How can a small protein grip a surface that is partly greasy and partly polar? At this site on an N-glycosylase/DNA lyase, a DNA repair enzyme, hydrophobic side chains on helices lie beside charged residues and a loop with exposed backbone. A binder has to cover the former while finding partners for the latter.

The target sequence was: MRELKGVRFKKNKAKYIIEARKTFTRENEIRIKSVISSFSDSKKAREWLVKNVKGMGYKEASHFLRNIGFGEDLAILDRHILKNLRLLGVIEDIPKTLTKKRYMEIENKMRKFSRKIGIPLSHLDLLFWSKETGEIFK

The starting binder was this nanobody: EVQLVESGGGLVQAGGSLRLSCAASGSSFEPLFSRWYRQAPGKQRELVASIFRDGSTLYVDSVKGRFTISRDNAENTLYLQMNSLKPEDTAVYYCWDLYRSGGLYYYWGQGTQVTVSS

Computed backbone of the complex, before any changes:
């Protein structure tokens, strides 16, 4: 498994990819990719990963599926994304614990927001992670 | 660089109306999302209304039915029509825009005072 290129990541995103690599042996990786390829629904693939792969929560599974091109409609709800969603008023509070229910609720709010502003969900997190900064307060 | 300038504030009697304007300059981009906030003396800044690029709007309950947010994209100007004003609406009103320019950026206006006398 190689380092991701062309996508702006923060340190904890790279950490998740490193942890996923440590979880997979070569043979487990082949088996998992085979299982994932059998799903047409990325949400169901995510549920399988969370259930069946040690160390996979919803954020890590969403990140993995995004990295292999099957997670375009899944949100990666890390701390930075949650802070921006609160800043923009998409969510009122950042939950202390991201239960399954909370993850799905916030993901749906982010998806609705992305549609209202005309930016696909998968592009919105890249924009939040952009190194380019403007004058936020002048 | 974007600059936002509010106007239209002032002193008005309870029950009256004001129309606030927020002119944006220095942008070749339409905003993705615009808002009005207000800050009353001794209180924290609070959201009043939002308008999204698709034209949909949101209002806080205390202003629903009395205030209308709108945007003229040709004039690059955000509006807040405030009707049936109450003394509780007394505050400095701020506009806020979100832009896409390689990344996401937002800007605040300088504020305009609205004072509603009883």

Numbering runs sequentially along each chain, with no antibody scheme. Nothing was measured in a lab: every structure was predicted, and every effect was judged from the computed interface. Each candidate was made by changing the best nanobody so far, the current lead, and was compared with it.

We begin in CDR3, with leucine 104 to proline and tyrosine 105 to arginine. Predicted affinity was far lower. Leu104 had rested against the target's Leu127 and Phe128, while Tyr105 lay on its Glu132 and hydrogen bonded to that residue's backbone. The candidate could not be placed reliably, so its new contacts were unknown, but proline's rigid ring may have distorted the loop.

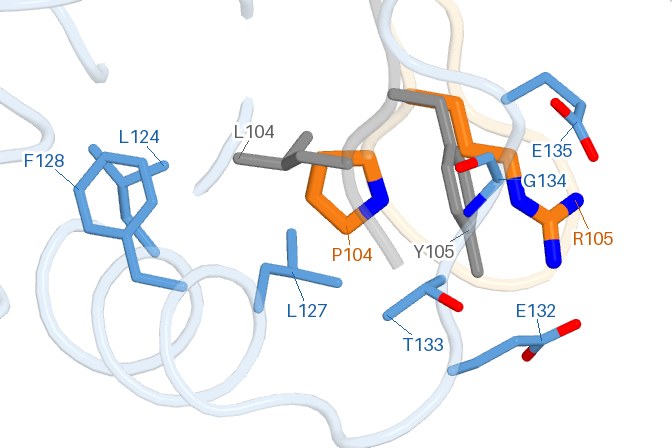
Leucine 104 to proline and tyrosine 105 to arginine, overlaid on the earlier pose near the target's Leu127, Phe128 and Glu132, with old side chains gray, new ones orange and target residues blue. The close-ups each come from a single predicted structure, whose polar contacts are dashed; the text counts only contacts that most of the models share.

The second candidate combined phenylalanine 52 to leucine, glycine 103 to histidine and tyrosine 105 to isoleucine. Computed binding went down sharply. In CDR2, Phe52 had leaned on the target's Phe113 and Lys116, whereas Gly103 only grazed the surface. No dependable pose emerged, perhaps because two contacting rings had gone at once.

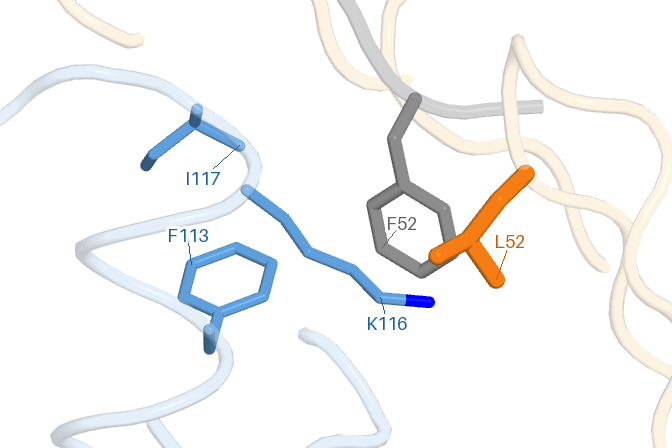
Phenylalanine 52 to leucine, beside the target's Phe113, Lys116 and Ile117.

With phenylalanine 52 to valine, arginine 100 to tyrosine and tyrosine 106 to aspartate, predicted affinity decreased greatly, and the pose was uncertain. In CDR3, Arg100 had touched the target's Leu127, and Tyr106 had covered its Leu87, Ile136 and Phe137. Valine has little reach, and a carboxylate among nonpolar groups is costly, so either could have contributed.

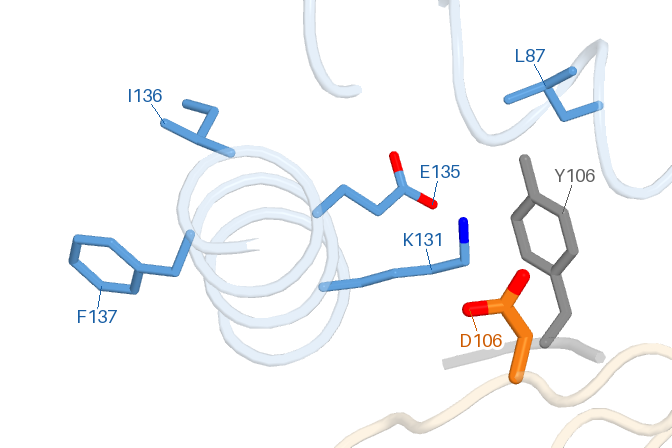
Tyrosine 106 to aspartate, near the target's Leu87, Ile136 and Phe137.

Next came arginine 35 to glutamine with tyrosine 105 to serine. Predicted affinity was much lower, with no trustworthy complex. Arg35, in CDR1, had hydrogen bonded to the backbone of the target's Leu88. Both replacements were polar but shorter, and may have fallen short of the backbone their predecessors reached.

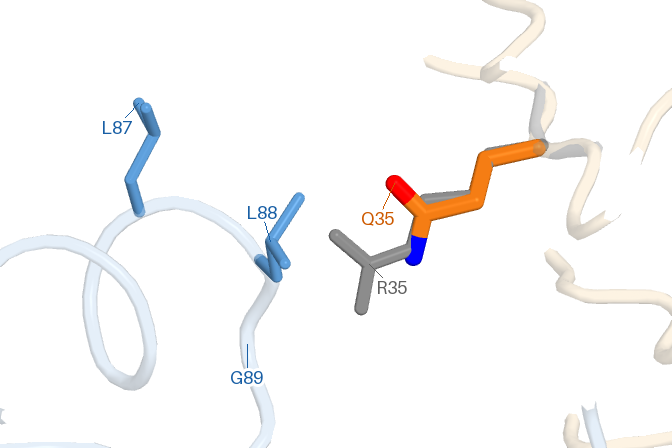
Arginine 35 to glutamine, superimposed on the earlier pose by the target's Leu87, Leu88 and Gly89.

Leucine 32 to isoleucine, phenylalanine 52 to glutamate and leucine 104 to phenylalanine together sent computed binding far down. Leu32, in CDR1, had nestled against the target's Ile117 and Ile119. The placement was too doubtful to read, although swapping a ring for a charge beside the target's Phe113 was chemically the harshest change.

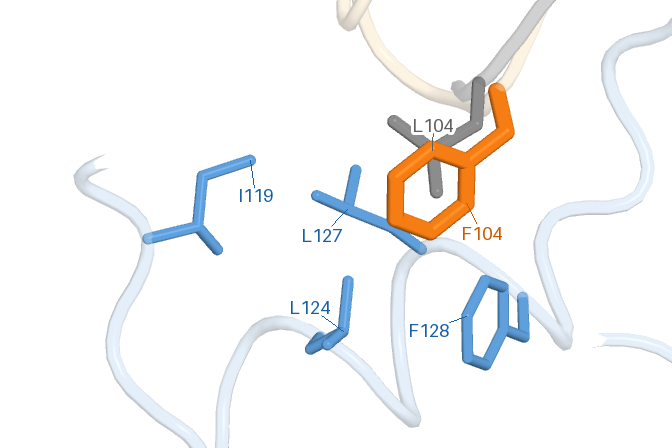
Leucine 104 to phenylalanine, set on the earlier pose among the target's Ile119, Leu124, Leu127 and Phe128.

The following candidate carried aspartate 54 to glutamate and tyrosine 105 to asparagine. Predicted affinity decreased steeply, leaving no clear pose. Asp54, in CDR2, had lain against the target's Lys116, joined to it by a hydrogen bond between their backbones. Glutamate could in principle keep that bond, which made the loss of Tyr105 the likelier cause.

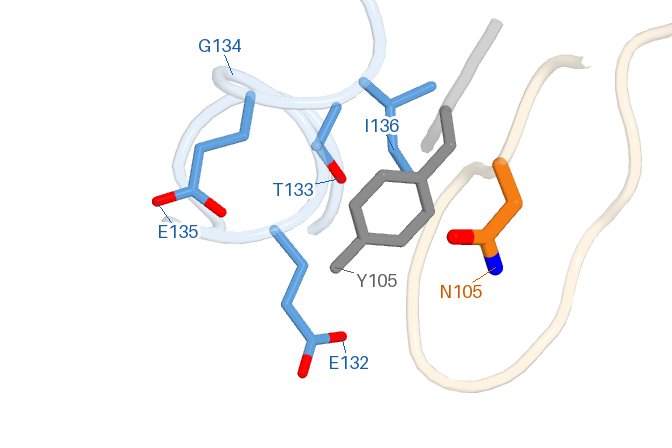
Tyrosine 105 to asparagine, alongside the target's loop from Glu132 to Ile136.

Arginine 35 to lysine, paired with phenylalanine 52 to leucine, gave far lower predicted affinity and no settled placement. Lysine kept the charge but lacked the broad guanidinium group with which Arg35 could reach the target's Leu88 backbone. Leucine stayed greasy but offered its Phe113 no flat face. Similar chemistry was apparently not enough.

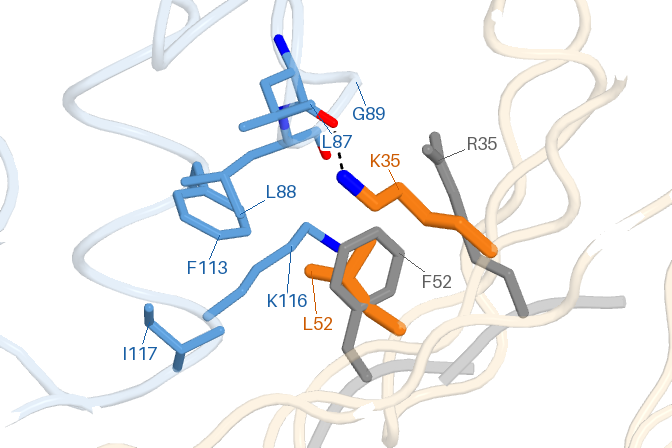
Phenylalanine 52 to leucine and arginine 35 to lysine, with the target's Leu88, Phe113 and Lys116.

For phenylalanine 33 to isoleucine with leucine 104 to asparagine, computed binding went down heavily. Phe33, in CDR1, had contacted the target's Phe113. No reliable pose was found, but isoleucine at least remained hydrophobic, whereas asparagine brought an amide to a spot that had faced the target's Leu127 and Phe128, a plausible mismatch.

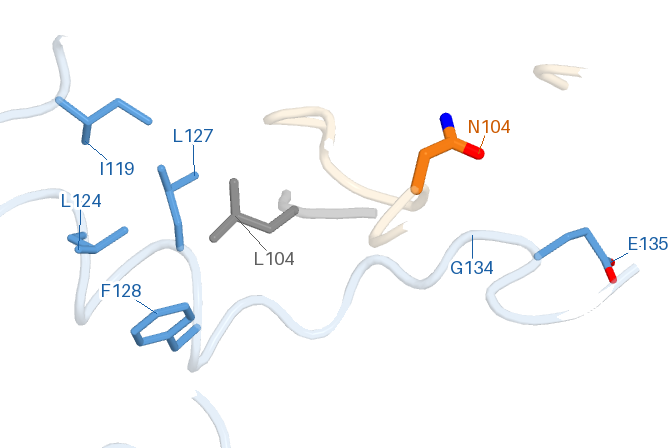
Leucine 104 to asparagine, overlaid on the earlier pose near the target's Leu127 and Phe128.

Then came phenylalanine 33 to tryptophan, leucine 98 to histidine and serine 101 to glycine. The decrease in predicted affinity was large, and the complex was ill defined. In CDR3, Leu98 had only brushed the target's Leu88, and Ser101 had no stable partner. Tryptophan may have crowded the target's Phe113, or glycine may have loosened the loop.

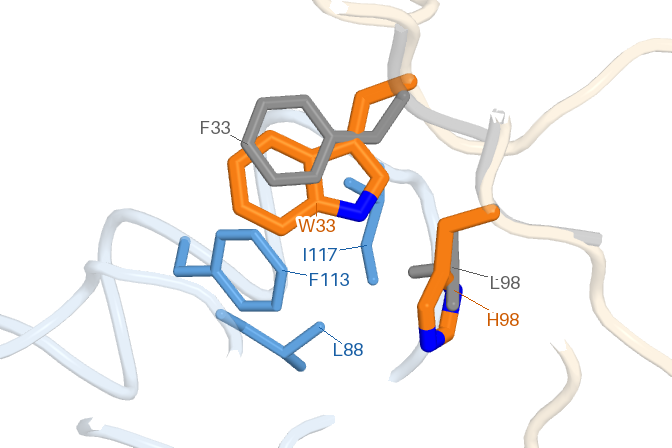
Phenylalanine 33 to tryptophan and leucine 98 to histidine, placed on the earlier pose by the target's Leu88, Phe113 and Ile117.

Phenylalanine 33 to leucine and tryptophan 96 to leucine left predicted affinity much lower, again without a credible pose. Trp96, at the base of CDR3, had pressed on the target's Leu88. Leucine probably could not fill the space of that large ring, though the two changes could not be separated.

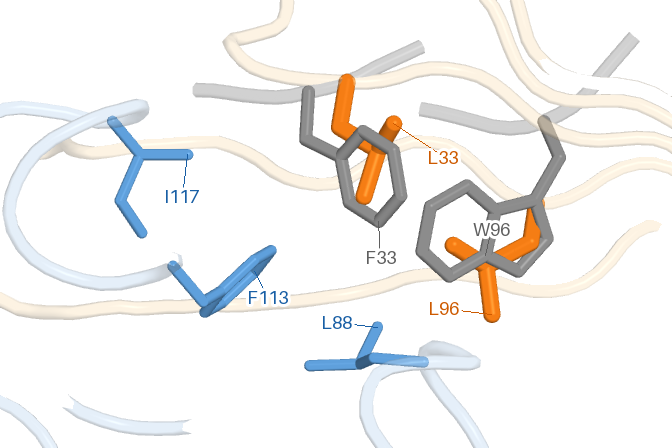
Phenylalanine 33 to leucine and tryptophan 96 to leucine, with the target's Leu88, Phe113 and Ile117.

With aspartate 54 to asparagine and tyrosine 105 to glutamate, computed binding went down. Asn54 kept both the backbone bond and the packing with the target's Lys116. Glu105, however, made no lasting contact where tyrosine had held the target's Glu132. Lost packing and repulsion between like charges could explain that, and the starting nanobody remained the current lead.

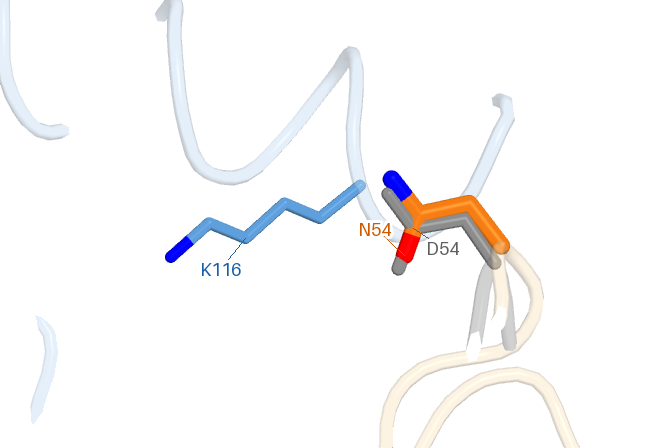
Aspartate 54 to asparagine, next to the target's Lys116.

The next candidate joined phenylalanine 52 to tyrosine with glycine 102 to arginine. Predicted affinity was higher. Tyr52 preserved the ring's contacts with the target's Phe113 and Lys116, and Arg102, in CDR3, settled against its Glu132, which glycine had hardly reached. The nanobody's Leu104 gained a backbone hydrogen bond to the target's Thr133, and its Tyr105 met the target's Ile136, although framework Trp108 left the target's Phe137. Neither change could claim sole credit, and both entered the current lead.

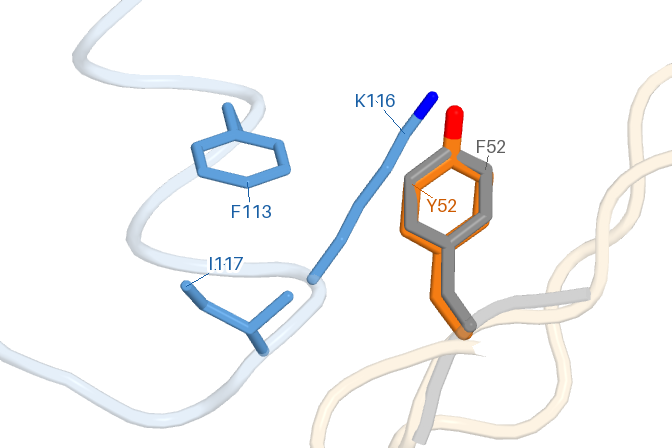
Phenylalanine 52 to tyrosine, beside the target's Phe113, Lys116 and Ile117.

On that background, phenylalanine 33 to tryptophan, tyrosine 52 to aspartate and leucine 104 to tyrosine made predicted affinity decrease sharply. The old residues had covered much of the greasy surface, including the target's Phe113, Ile117, Leu127 and Phe128. With no firm pose to inspect, extra bulk and a misplaced charge were both possible causes.

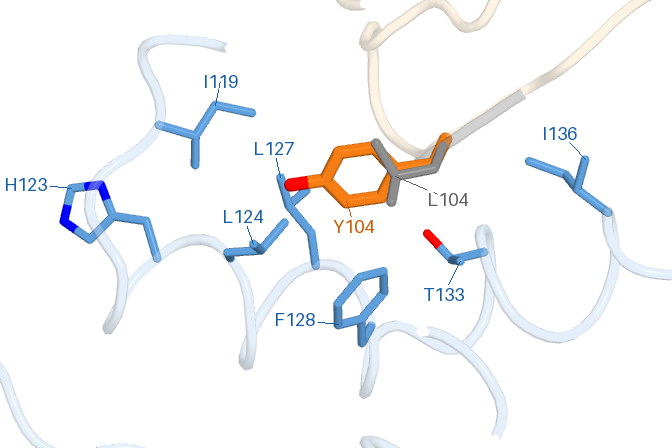
Leucine 104 to tyrosine, superimposed on the earlier pose near the target's Leu127, Phe128 and Thr133.

Leucine 58 to aspartate came with tyrosine 106 to serine, and computed binding went up. Leu58, in CDR2, had no regular partner, but Asp58 formed a salt bridge with the target's Lys116. Tyr106 had been resting on the target's Phe137; the smaller Ser106 instead tucked against its Ile136 and hydrogen bonded to that backbone. The nanobody's Trp96 now reached the target's Phe137, and its Arg102 formed a salt bridge with the target's Glu132. These gains apparently outweighed packing lost by the nanobody's Leu98 and Tyr105, and the candidate became the current lead.

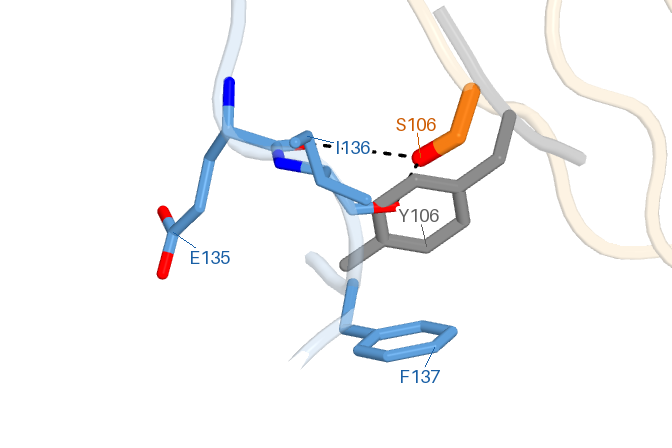
Tyrosine 106 to serine, by the target's Glu135, Ile136 and Phe137.

After aspartate 54 to asparagine, aspartate 58 to glutamine and leucine 104 to phenylalanine, predicted affinity was lower. Asn54 again retained its contacts, and Phe104 even extended its packing to the target's Ile119 and Leu124. But Gln58 merely skimmed the target's Lys116, and the salt bridge was gone. Wider hydrophobic contact seemingly did not repay the removal of negative charge around that lysine.

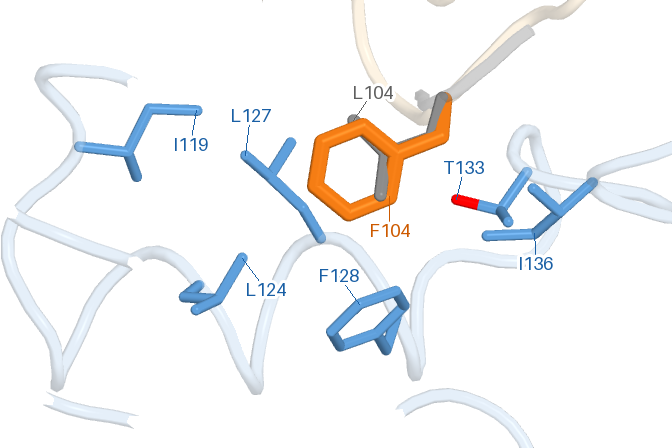
Leucine 104 to phenylalanine, among the target's Ile119, Leu124, Leu127 and Phe128.

Another candidate brought together phenylalanine 33 to isoleucine, tyrosine 99 to arginine and arginine 100 to leucine. Predicted affinity increased. Ile33 still met the target's Phe113 and Ile117, Leu100 still met its Leu127, and CDR3 position 99 remained without a consistent partner. Framework Tyr37 picked up the target's Phe137, while the nanobody's Tyr105 stopped packing against the target's Glu132. Leucine may have suited a greasy neighbor better than arginine, but the contacts did not clearly explain the gain. All three changes passed into the current lead. Since Ile33 was tolerated here, its earlier partner, Asn104, looked the more suspect.

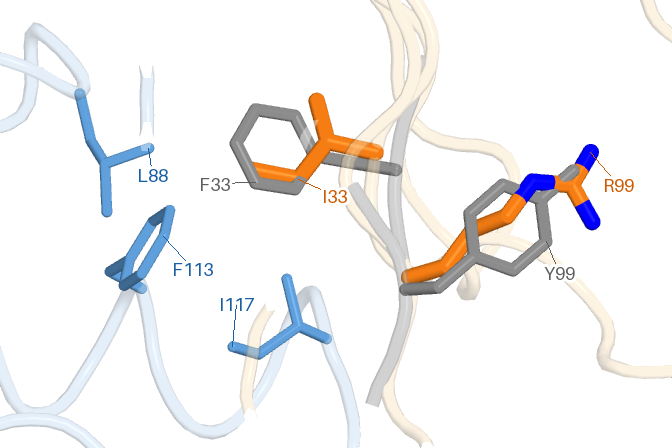
Phenylalanine 33 to isoleucine and tyrosine 99 to arginine, with the target's Leu88, Phe113 and Ile117.

Aspartate 54 to asparagine, serine 56 to valine and leucine 104 to proline drove computed binding far down. In CDR2, Asn54 and Val56 met the target's Lys116 much as before. Pro104 kept the target's Leu127 and found its Ile136, but lost Phe128 and the backbone bond to Thr133; proline has no amide hydrogen to donate. The nanobody's Arg102 salt bridge, Tyr105 hydrogen bond and Trp96 contact with the target's Leu88 vanished too, suggesting that CDR3 had shifted. A new hydrogen bond from its Arg53 did not compensate.

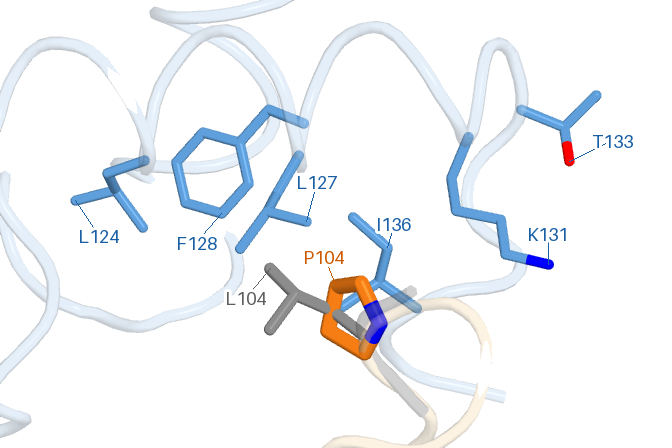
Leucine 104 to proline, near the target's Leu127, Phe128, Thr133 and Ile136.

The best design was therefore the lead carrying Ile33, Tyr52, Asp58, Arg99, Leu100, Arg102 and Ser106. Its predicted affinity was far higher than the starting nanobody's, and its interface was modelled with confidence.

Its sequence was: EVQLVESGGGLVQAGGSLRLSCAASGSSFEPLISRWYRQAPGKQRELVASIYRDGSTDYVDSVKGRFTISRDNAENTLYLQMNSLKPEDTAVYYCWDLRLSRGLYSYWGQGTQVTVSS

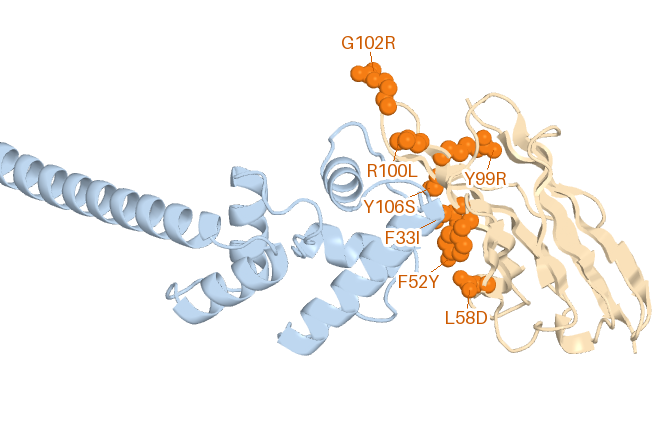
The whole final complex, with the target pale blue, the binder pale orange and side chains that differ from the start as orange spheres.

So what did this target want? The predictions favored hydrophobic cover for its greasy residues: the nanobody's Leu32 and Ile33 over the target's Phe113, Ile117 and Ile119, a ring at binder position 52 against Phe113 and Lys116, and leucines at 100 and 104 on the Leu127 and Phe128 patch. The nanobody's Trp96, with framework Tyr37 and Trp108, covered the target's Phe137.

They also favored complementary charges, with binder Asp58 facing target Lys116 and binder Arg102 facing target Glu132. Hydrogen bonds to the target's backbone completed the fit, from the nanobody's Arg35, Tyr105 and small polar Ser106, and from its main chain at 54 and 104.

What they disfavored was removing the ring at binder position 52, replacing Arg35, Trp96 or Tyr105, putting tryptophan at 33, or exchanging Leu104, particularly for proline or a polar residue. Because changes always came in groups, each of these preferences remained an inference.